User: The target is 2-amino-4-hydroxy-6-hydroxymethyldihydropteridine pyrophosphokinase from Bacteroidaceae, possibly just one domain of it.

Target sequence: MNKVHHCLLCLGSNSNAELHLKQAETALEFLFPDIRWGKAVNTLPEGDQSKTPSYLNRIACLRTTLEANEVARICKEIERENGRTPEDKDKRLVPLDIDLLKYDNRVLKPADLSKDYVRKAMEAFPDKRKDRINRS

Starting minibinder, 86 residues: SEEEKVELQRRLARQVGRFVEFLIRKIKGMPKNPEQQKKLDEIIKEFEGIDQNFPPKTPFMKRVKVFVKLVRLRFQAEELIKELKQ

Predicted structure:
Amino acid sequence: MNKVHHCLLCLGSNSNAELHLKQAETALEFLFPDIRWGKAVNTLPEGDQSKTPSYLNRIACLRTTLEANEVARICKEIERENGRTPEDKDKRLVPLDIDLLKYDNRVLKPADLSKDYVRKAMEAFPDKRKDRINRS
Amino acid sequence: SEEEKVELQRRLARQVGRFVEFLIRKIKGMPKNPEQQKKLDEIIKEFEGIDQNFPPKTPFMKRVKVFVKLVRLRFQAEELIKELKQ
């Protein structure tokens, strides 16, 4: 019996974002049927990059028996199908970006995990503090 | 078991594939200009190149690639239908 792992993903797009996110969400829902989604959040690009369009971001929580590198490879394959062209890079466009932020207790992207929009998106998930109070 | 996971994934891929076939048939029946016909022809060509029936020993990431491409083709076909209804 393979061990079950909990994963936290962050999806982002600043180019045709509703379409690219919906495509990625559909693929992830088929691959990980018990995936759960946070609220979609509009964010500004990091730094003073006024030429870069704003992003639409979404957090996902899922369970899997896959290893972290296998989850990351799936994320990369979905990114490839929404492929960033050299023209997109020149225009500072990101059709789709999917990051594995956390795998069980392993924080893979600590800078990203601490961002305010990640915290706000995670509010769509159950409050663990209330669960602790009720378990006593 | 691993065999049960491969069979489930094969069934899911075939479900998405049948939906893509349905969308393609729908687009074929709609009035199209030449550029829209070219978009349909490219969807059909890519779709026909996908092996949805995974050989028994197909590696995991090859199965994922098939599925992700089918989902993209579904969305491409749906976007073309939206364009045709304008």

How does the binder sit?

Reply: Every structure and outcome here is a computed prediction, with no measurement behind it. The binder's third helix, from Phe60 to Glu79, lies along helical stretches of the target spanning Leu19 to Leu31 and Glu70 to Glu81, and reaches the target's loop residue Leu66. The contacts are largely nonpolar, though binder Lys69 and Arg72 form salt bridges with target Glu81. From the binder's first helix, Val16 rests against target Phe30.

User: In the first round, does changing the binder's phenylalanine 60 to leucine favour or disfavour binding?

Reply: It is predicted to favour binding. Phe60 lies against target Leu66 and Ile74, whereas leucine keeps Leu66 and trades Ile74 for Glu70. Nearby, target Glu77 exchanges binder Val68 for Val64 as a neighbour. A smaller nonpolar side chain may let this end of the helix settle better. Leu60 enters the working design.

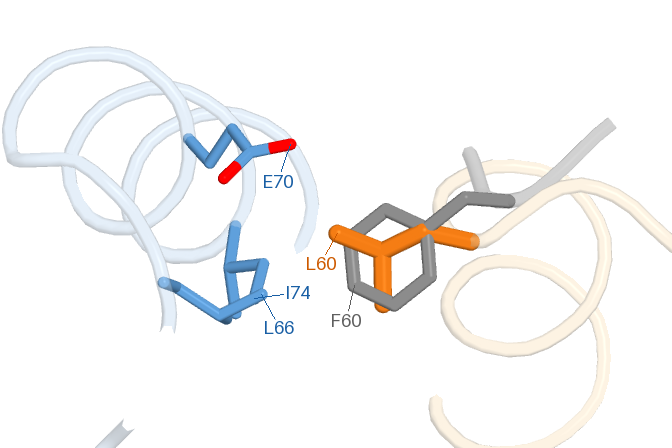
Phenylalanine 60 to leucine beside target Leu66, Glu70 and Ile74, with the old side chain gray, the new one orange and target residues blue. Dashes in these pictures mark polar contacts in a single prediction; the text goes by what most predictions agree on, which may be fewer bonds.

User: With leucine 12 to glutamine, would the binder lose its grip?

Reply: No, its predicted grip stays about the same. Leu12, in the binder's first helix, only grazes target Phe30. Glutamine makes fuller contact with the ring, but a polar amide may gain little there. The working design keeps leucine.

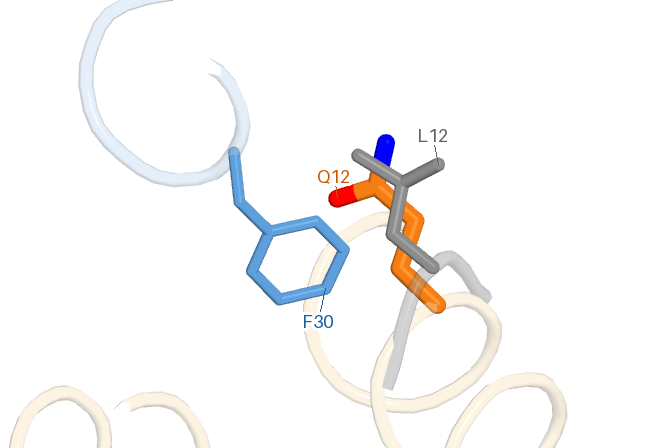
Leucine 12 to glutamine, with target Phe30.

User: Is binding preserved, improved or reduced after glutamine 9 to histidine?

Reply: Preserved, in the prediction. Either side chain just brushes target Leu31 from the first helix. Binder Phe67 shifts from target Leu31 to Ala27, while binder Val16 loses target Phe30 and binder Val71 loses target Gln23. These shifts have little net effect, and Gln9 stays.

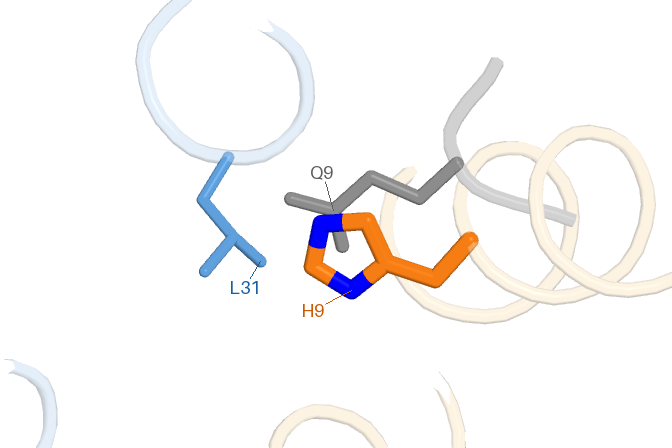
Glutamine 9 to histidine, with target Leu31.

User: Is lysine 65 to arginine better, worse or the same as the working design?

Reply: About the same, as modelled. Lys65, in the third helix, already leans on target Glu77, and arginine adds a salt bridge to it. Exposed charge pairs compete with water, which may be why this one brings no clear gain. Lysine remains.

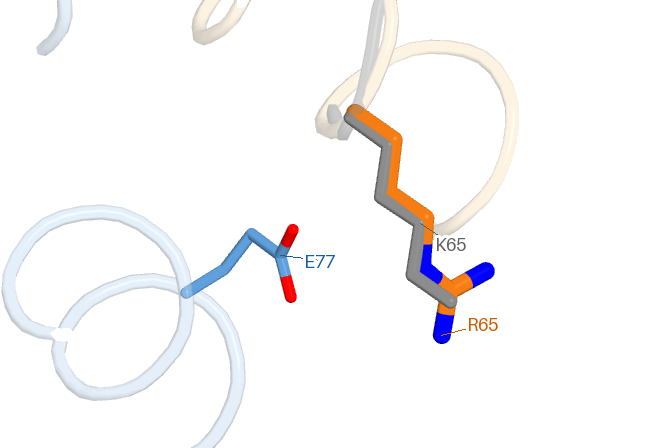
Lysine 65 to arginine, with target Glu77.

User: Is the valine 71 to isoleucine variant predicted to be the better binder?

Reply: No, it is predicted to be comparable. From the third helix, Val71 meets target Gln23, Thr26, Ala27 and Phe30, and isoleucine keeps all but Gln23. Both are branched and nonpolar, and the extra carbon seems to be tolerated without being useful. Val71 stays.

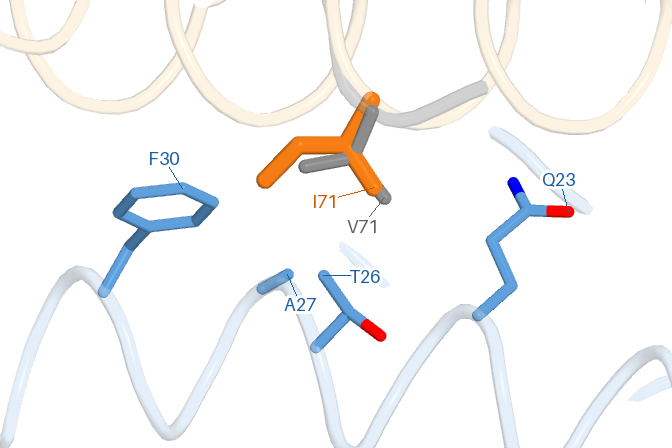
Valine 71 to isoleucine, with target Gln23, Thr26, Ala27 and Phe30.

User: Does glutamine 9 to glutamate favour or disfavour binding?

Reply: Neither, according to the prediction. Glutamine's faint touch on target Leu31 disappears, and glutamate finds no lasting partner. Together with the histidine result, this suggests that binder position 9 contributes little. The working design is unchanged.

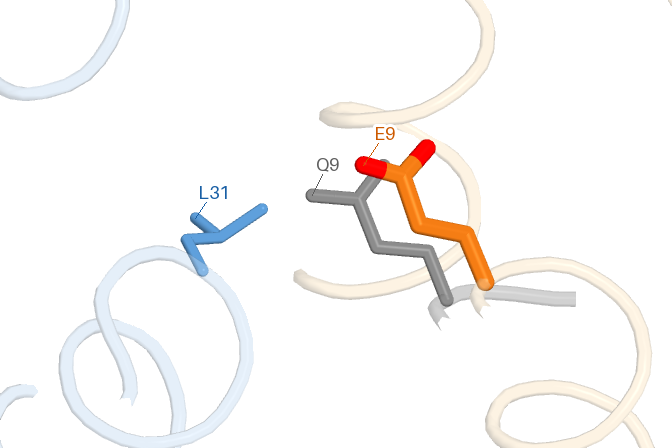
Glutamine 9 to glutamate, with target Leu31.

User: Would valine 64 to phenylalanine loosen the grip?

Reply: Yes, the predicted grip loosens greatly. Val64, in the third helix, nestles among target Leu31, Ile74 and Glu77. The ring keeps those and reaches target Ala27, Phe30 and Ile78 too, but binder Phe67 loses target Leu31. The ring probably crowds a space suited to valine, so touching more residues need not mean fitting better. Valine is retained.

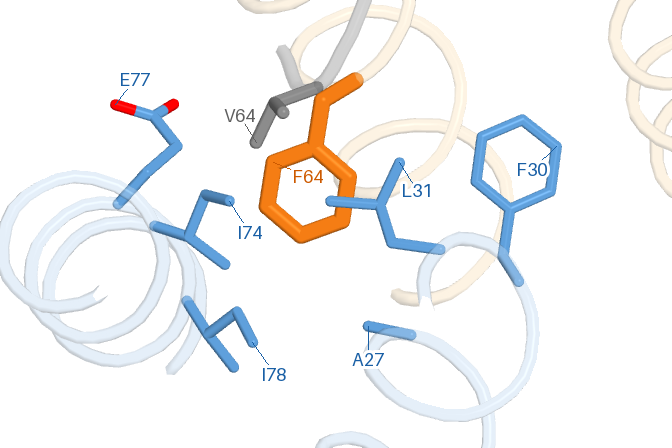
Valine 64 to phenylalanine, with target Ala27, Phe30, Leu31, Ile74, Glu77 and Ile78.

User: What becomes of binding after lysine 69 to asparagine?

Reply: It is predicted to fall sharply. In the working design, Lys69 lies against target Glu81, though without the starting salt bridge, and the shorter asparagine hardly reaches it. Losing a positive charge near that acid could matter, as could asparagine's poor fit in a helix. Lys69 stays.

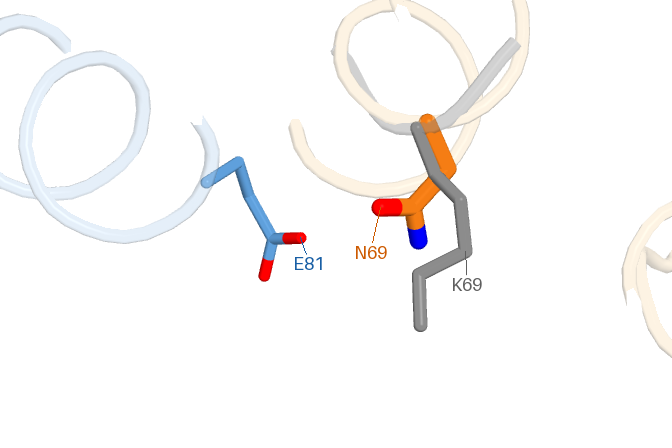
Lysine 69 to asparagine, with target Glu81.

User: How does methionine 61 to alanine compare with the working design?

Reply: It is far worse in the prediction. Met61 extends from the third helix across target Arg73, Ile74 and Glu77, while alanine holds no stable contact. Methionine presumably covers the isoleucine and the carbon stems of its charged neighbours, which a methyl group cannot do. The replacement is dropped.

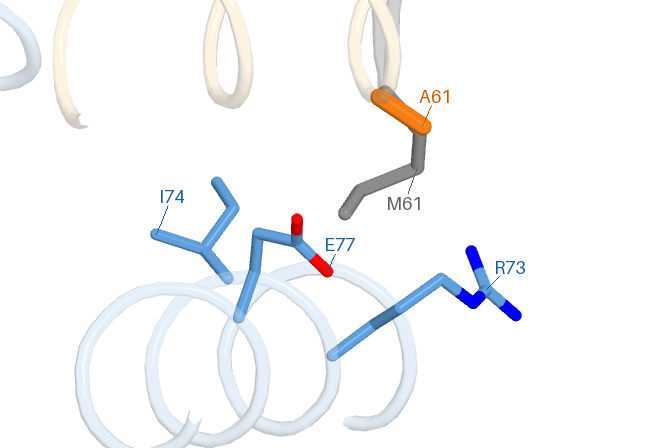
Methionine 61 to alanine, with target Arg73, Ile74 and Glu77.

User: Does glutamate 79 to arginine make a better predicted binder?

Reply: No, a comparable one. Glu79 touches target Leu19 at the far end of the interface. Arginine keeps that contact and adds a hydrogen bond to target Gln23, yet neither the bond nor the reversed charge makes a clear difference. Glu79 remains.

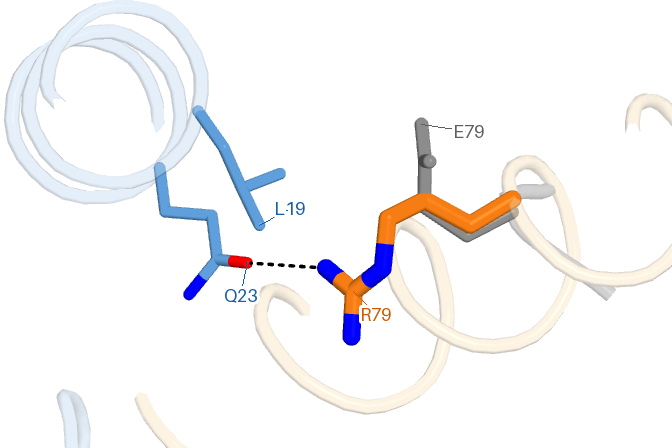
Glutamate 79 to arginine, with target Leu19 and Gln23.

User: Does glutamine 52 to threonine help or hinder binding?

Reply: It is predicted to help. Position 52 lies in a binder loop, and neither residue makes lasting contact with the target, so contacts do not explain the gain. An effect on the loop's shape is possible but unproven. Thr52 joins Leu60 in the working design.

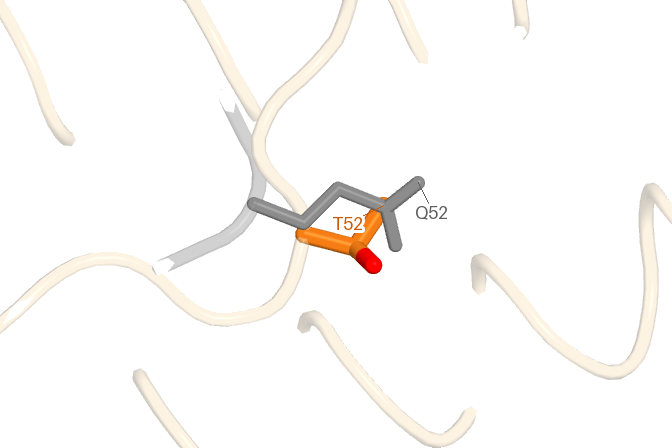
Glutamine 52 to threonine, with no target residue close enough to draw.

User: Would the binder lose grip with methionine 61 to leucine?

Reply: Yes, its grip is expected to loosen. Met61 now touches target Arg73 and Ile74, and leucine keeps only Arg73. Binder Glu79 also leaves target Leu19. Alanine and leucine both lose Ile74, which suggests that this spot needs methionine's reach and flexibility as well as nonpolar character. Met61 stays.

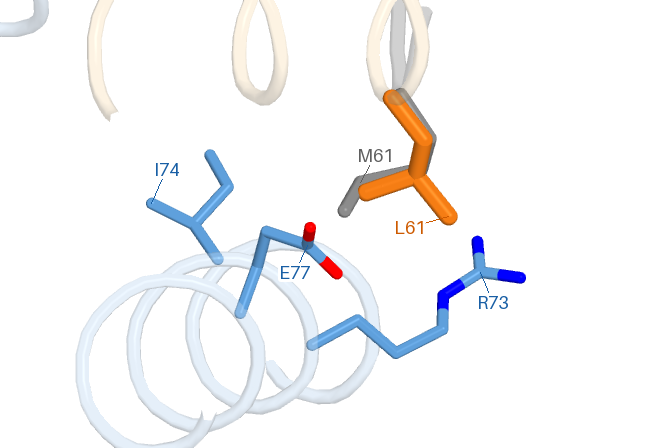
Methionine 61 to leucine, with target Arg73, Ile74 and Glu77.

User: Is binding preserved, improved or reduced by glutamate 79 to tyrosine?

Reply: The prediction has it preserved. Tyrosine gives up the contact with target Leu19 and settles on nothing else. Since acidic, basic and aromatic residues fare alike, this edge position appears to matter little. Glutamate is kept.

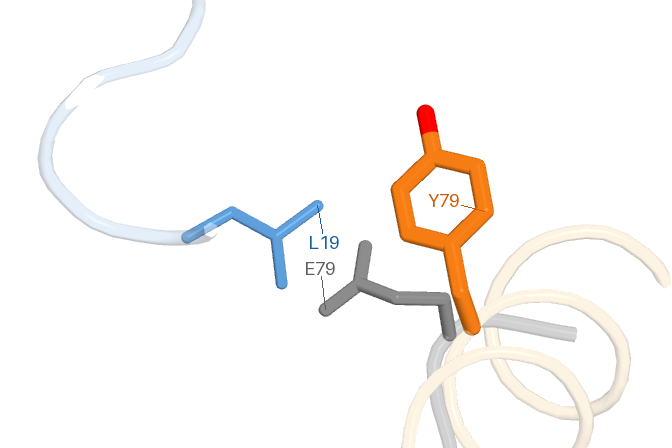
Glutamate 79 to tyrosine, with target Leu19.

User: Is valine 68 to phenylalanine better, worse or the same?

Reply: Much worse, as computed. Val68, in the third helix, sits against target Ile78 and Glu81, and the ring additionally reaches target Gln23 and Asn82. Contacts change at both ends of the interface: binder Leu60 moves from target Glu70 to Ile74, binder Phe75 loses target Thr26, and binder Glu79 loses target Leu19. The bulk probably levers the helix out of place. Val68 remains.

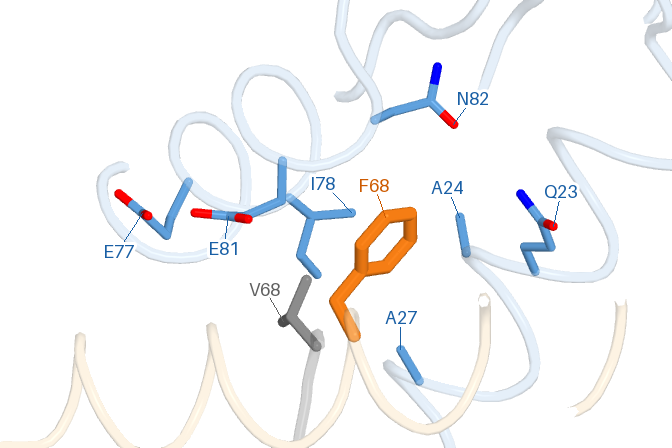
Valine 68 to phenylalanine, with target Gln23, Ala24, Ala27, Glu77, Ile78, Glu81 and Asn82.

User: Is the leucine 12 to proline variant predicted to bind better?

Reply: No, it is predicted to bind worse. Leu12 now rests on target Phe30, as does proline. However, binder Leu60 loses target Glu70 and binder Val71 loses target Gln23 and Phe30, while binder Phe67 gains target Ala27 and binder Lys69 regains target Glu81. Proline lacks the backbone hydrogen that a helix uses for bonding, so it may distort the first helix and disturb the third. Leucine stays.

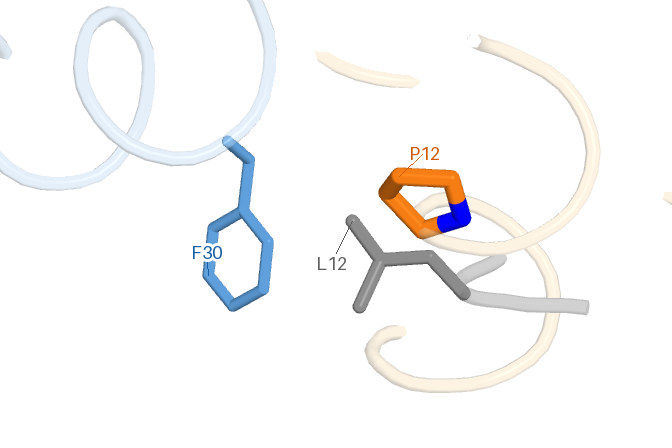
Leucine 12 to proline, with target Phe30.

User: Does leucine 12 to methionine favour or disfavour binding?

Reply: It is predicted to do neither. Methionine lies against target Phe30 as leucine does. Leucine, glutamine and methionine all suit a helix, which may matter more here than polarity. The working design keeps Leu12.

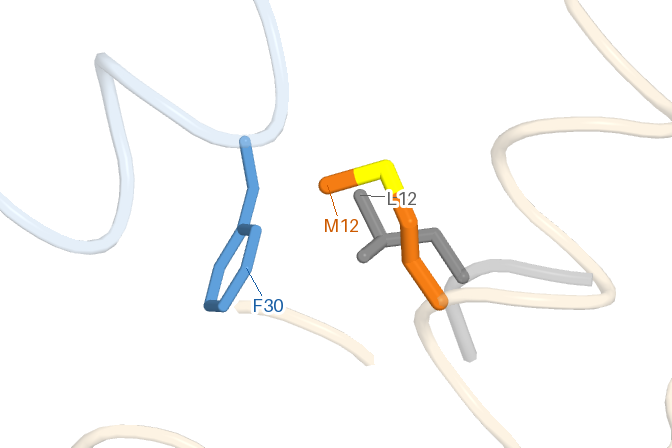
Leucine 12 to methionine, with target Phe30.

User: Which design comes out best overall?

Reply: The one carrying phenylalanine 60 to leucine and glutamine 52 to threonine. It is predicted to bind far better than the start, and its interface is modelled with confidence.

Final sequence: SEEEKVELQRRLARQVGRFVEFLIRKIKGMPKNPEQQKKLDEIIKEFEGIDTNFPPKTPLMKRVKVFVKLVRLRFQAEELIKELKQ

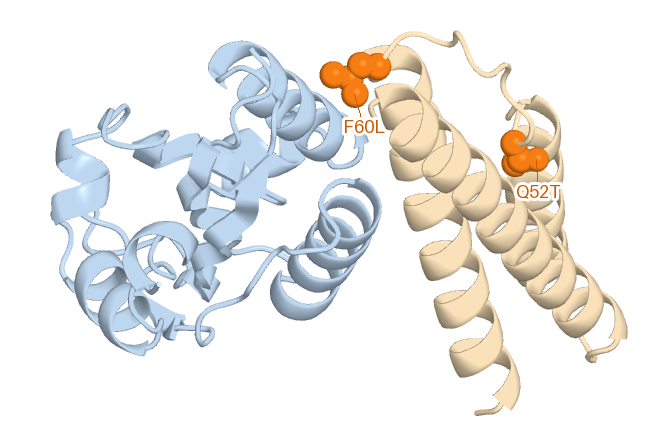
The final complex, with the target pale blue, the binder pale orange and the side chains that differ from the start as orange spheres.

User: What does this target want from a binder?

Reply: The predictions favour a helix with nonpolar side chains of well-matched size. On the binder, that means leucine over phenylalanine at 60, beside target Leu66 and Glu70, and a long, flexible methionine at 61, across target Arg73 and Ile74. Compact valines suit 64 and 68, against target Leu31, Ile74 and Ile78, and either valine or isoleucine suits 71, near target Thr26, Ala27 and Phe30.

Lysine is favoured over asparagine at binder position 69, near target Glu81, although that contact comes and goes. Threonine is favoured at loop position 52, for reasons the contacts leave open. Binder Val16 and Phe67 on target Phe30, binder Phe75 along target Leu19 to Thr26, and binder Arg72 paired with target Glu81 complete the interface, but their importance is untested.

Binder positions 9, 65 and 79 tolerate the replacements tried, and an added salt bridge or hydrogen bond brings no clear predicted gain. The predictions argue against phenylalanine at 64 or 68, a shorter side chain at 61 or 69, and proline at 12.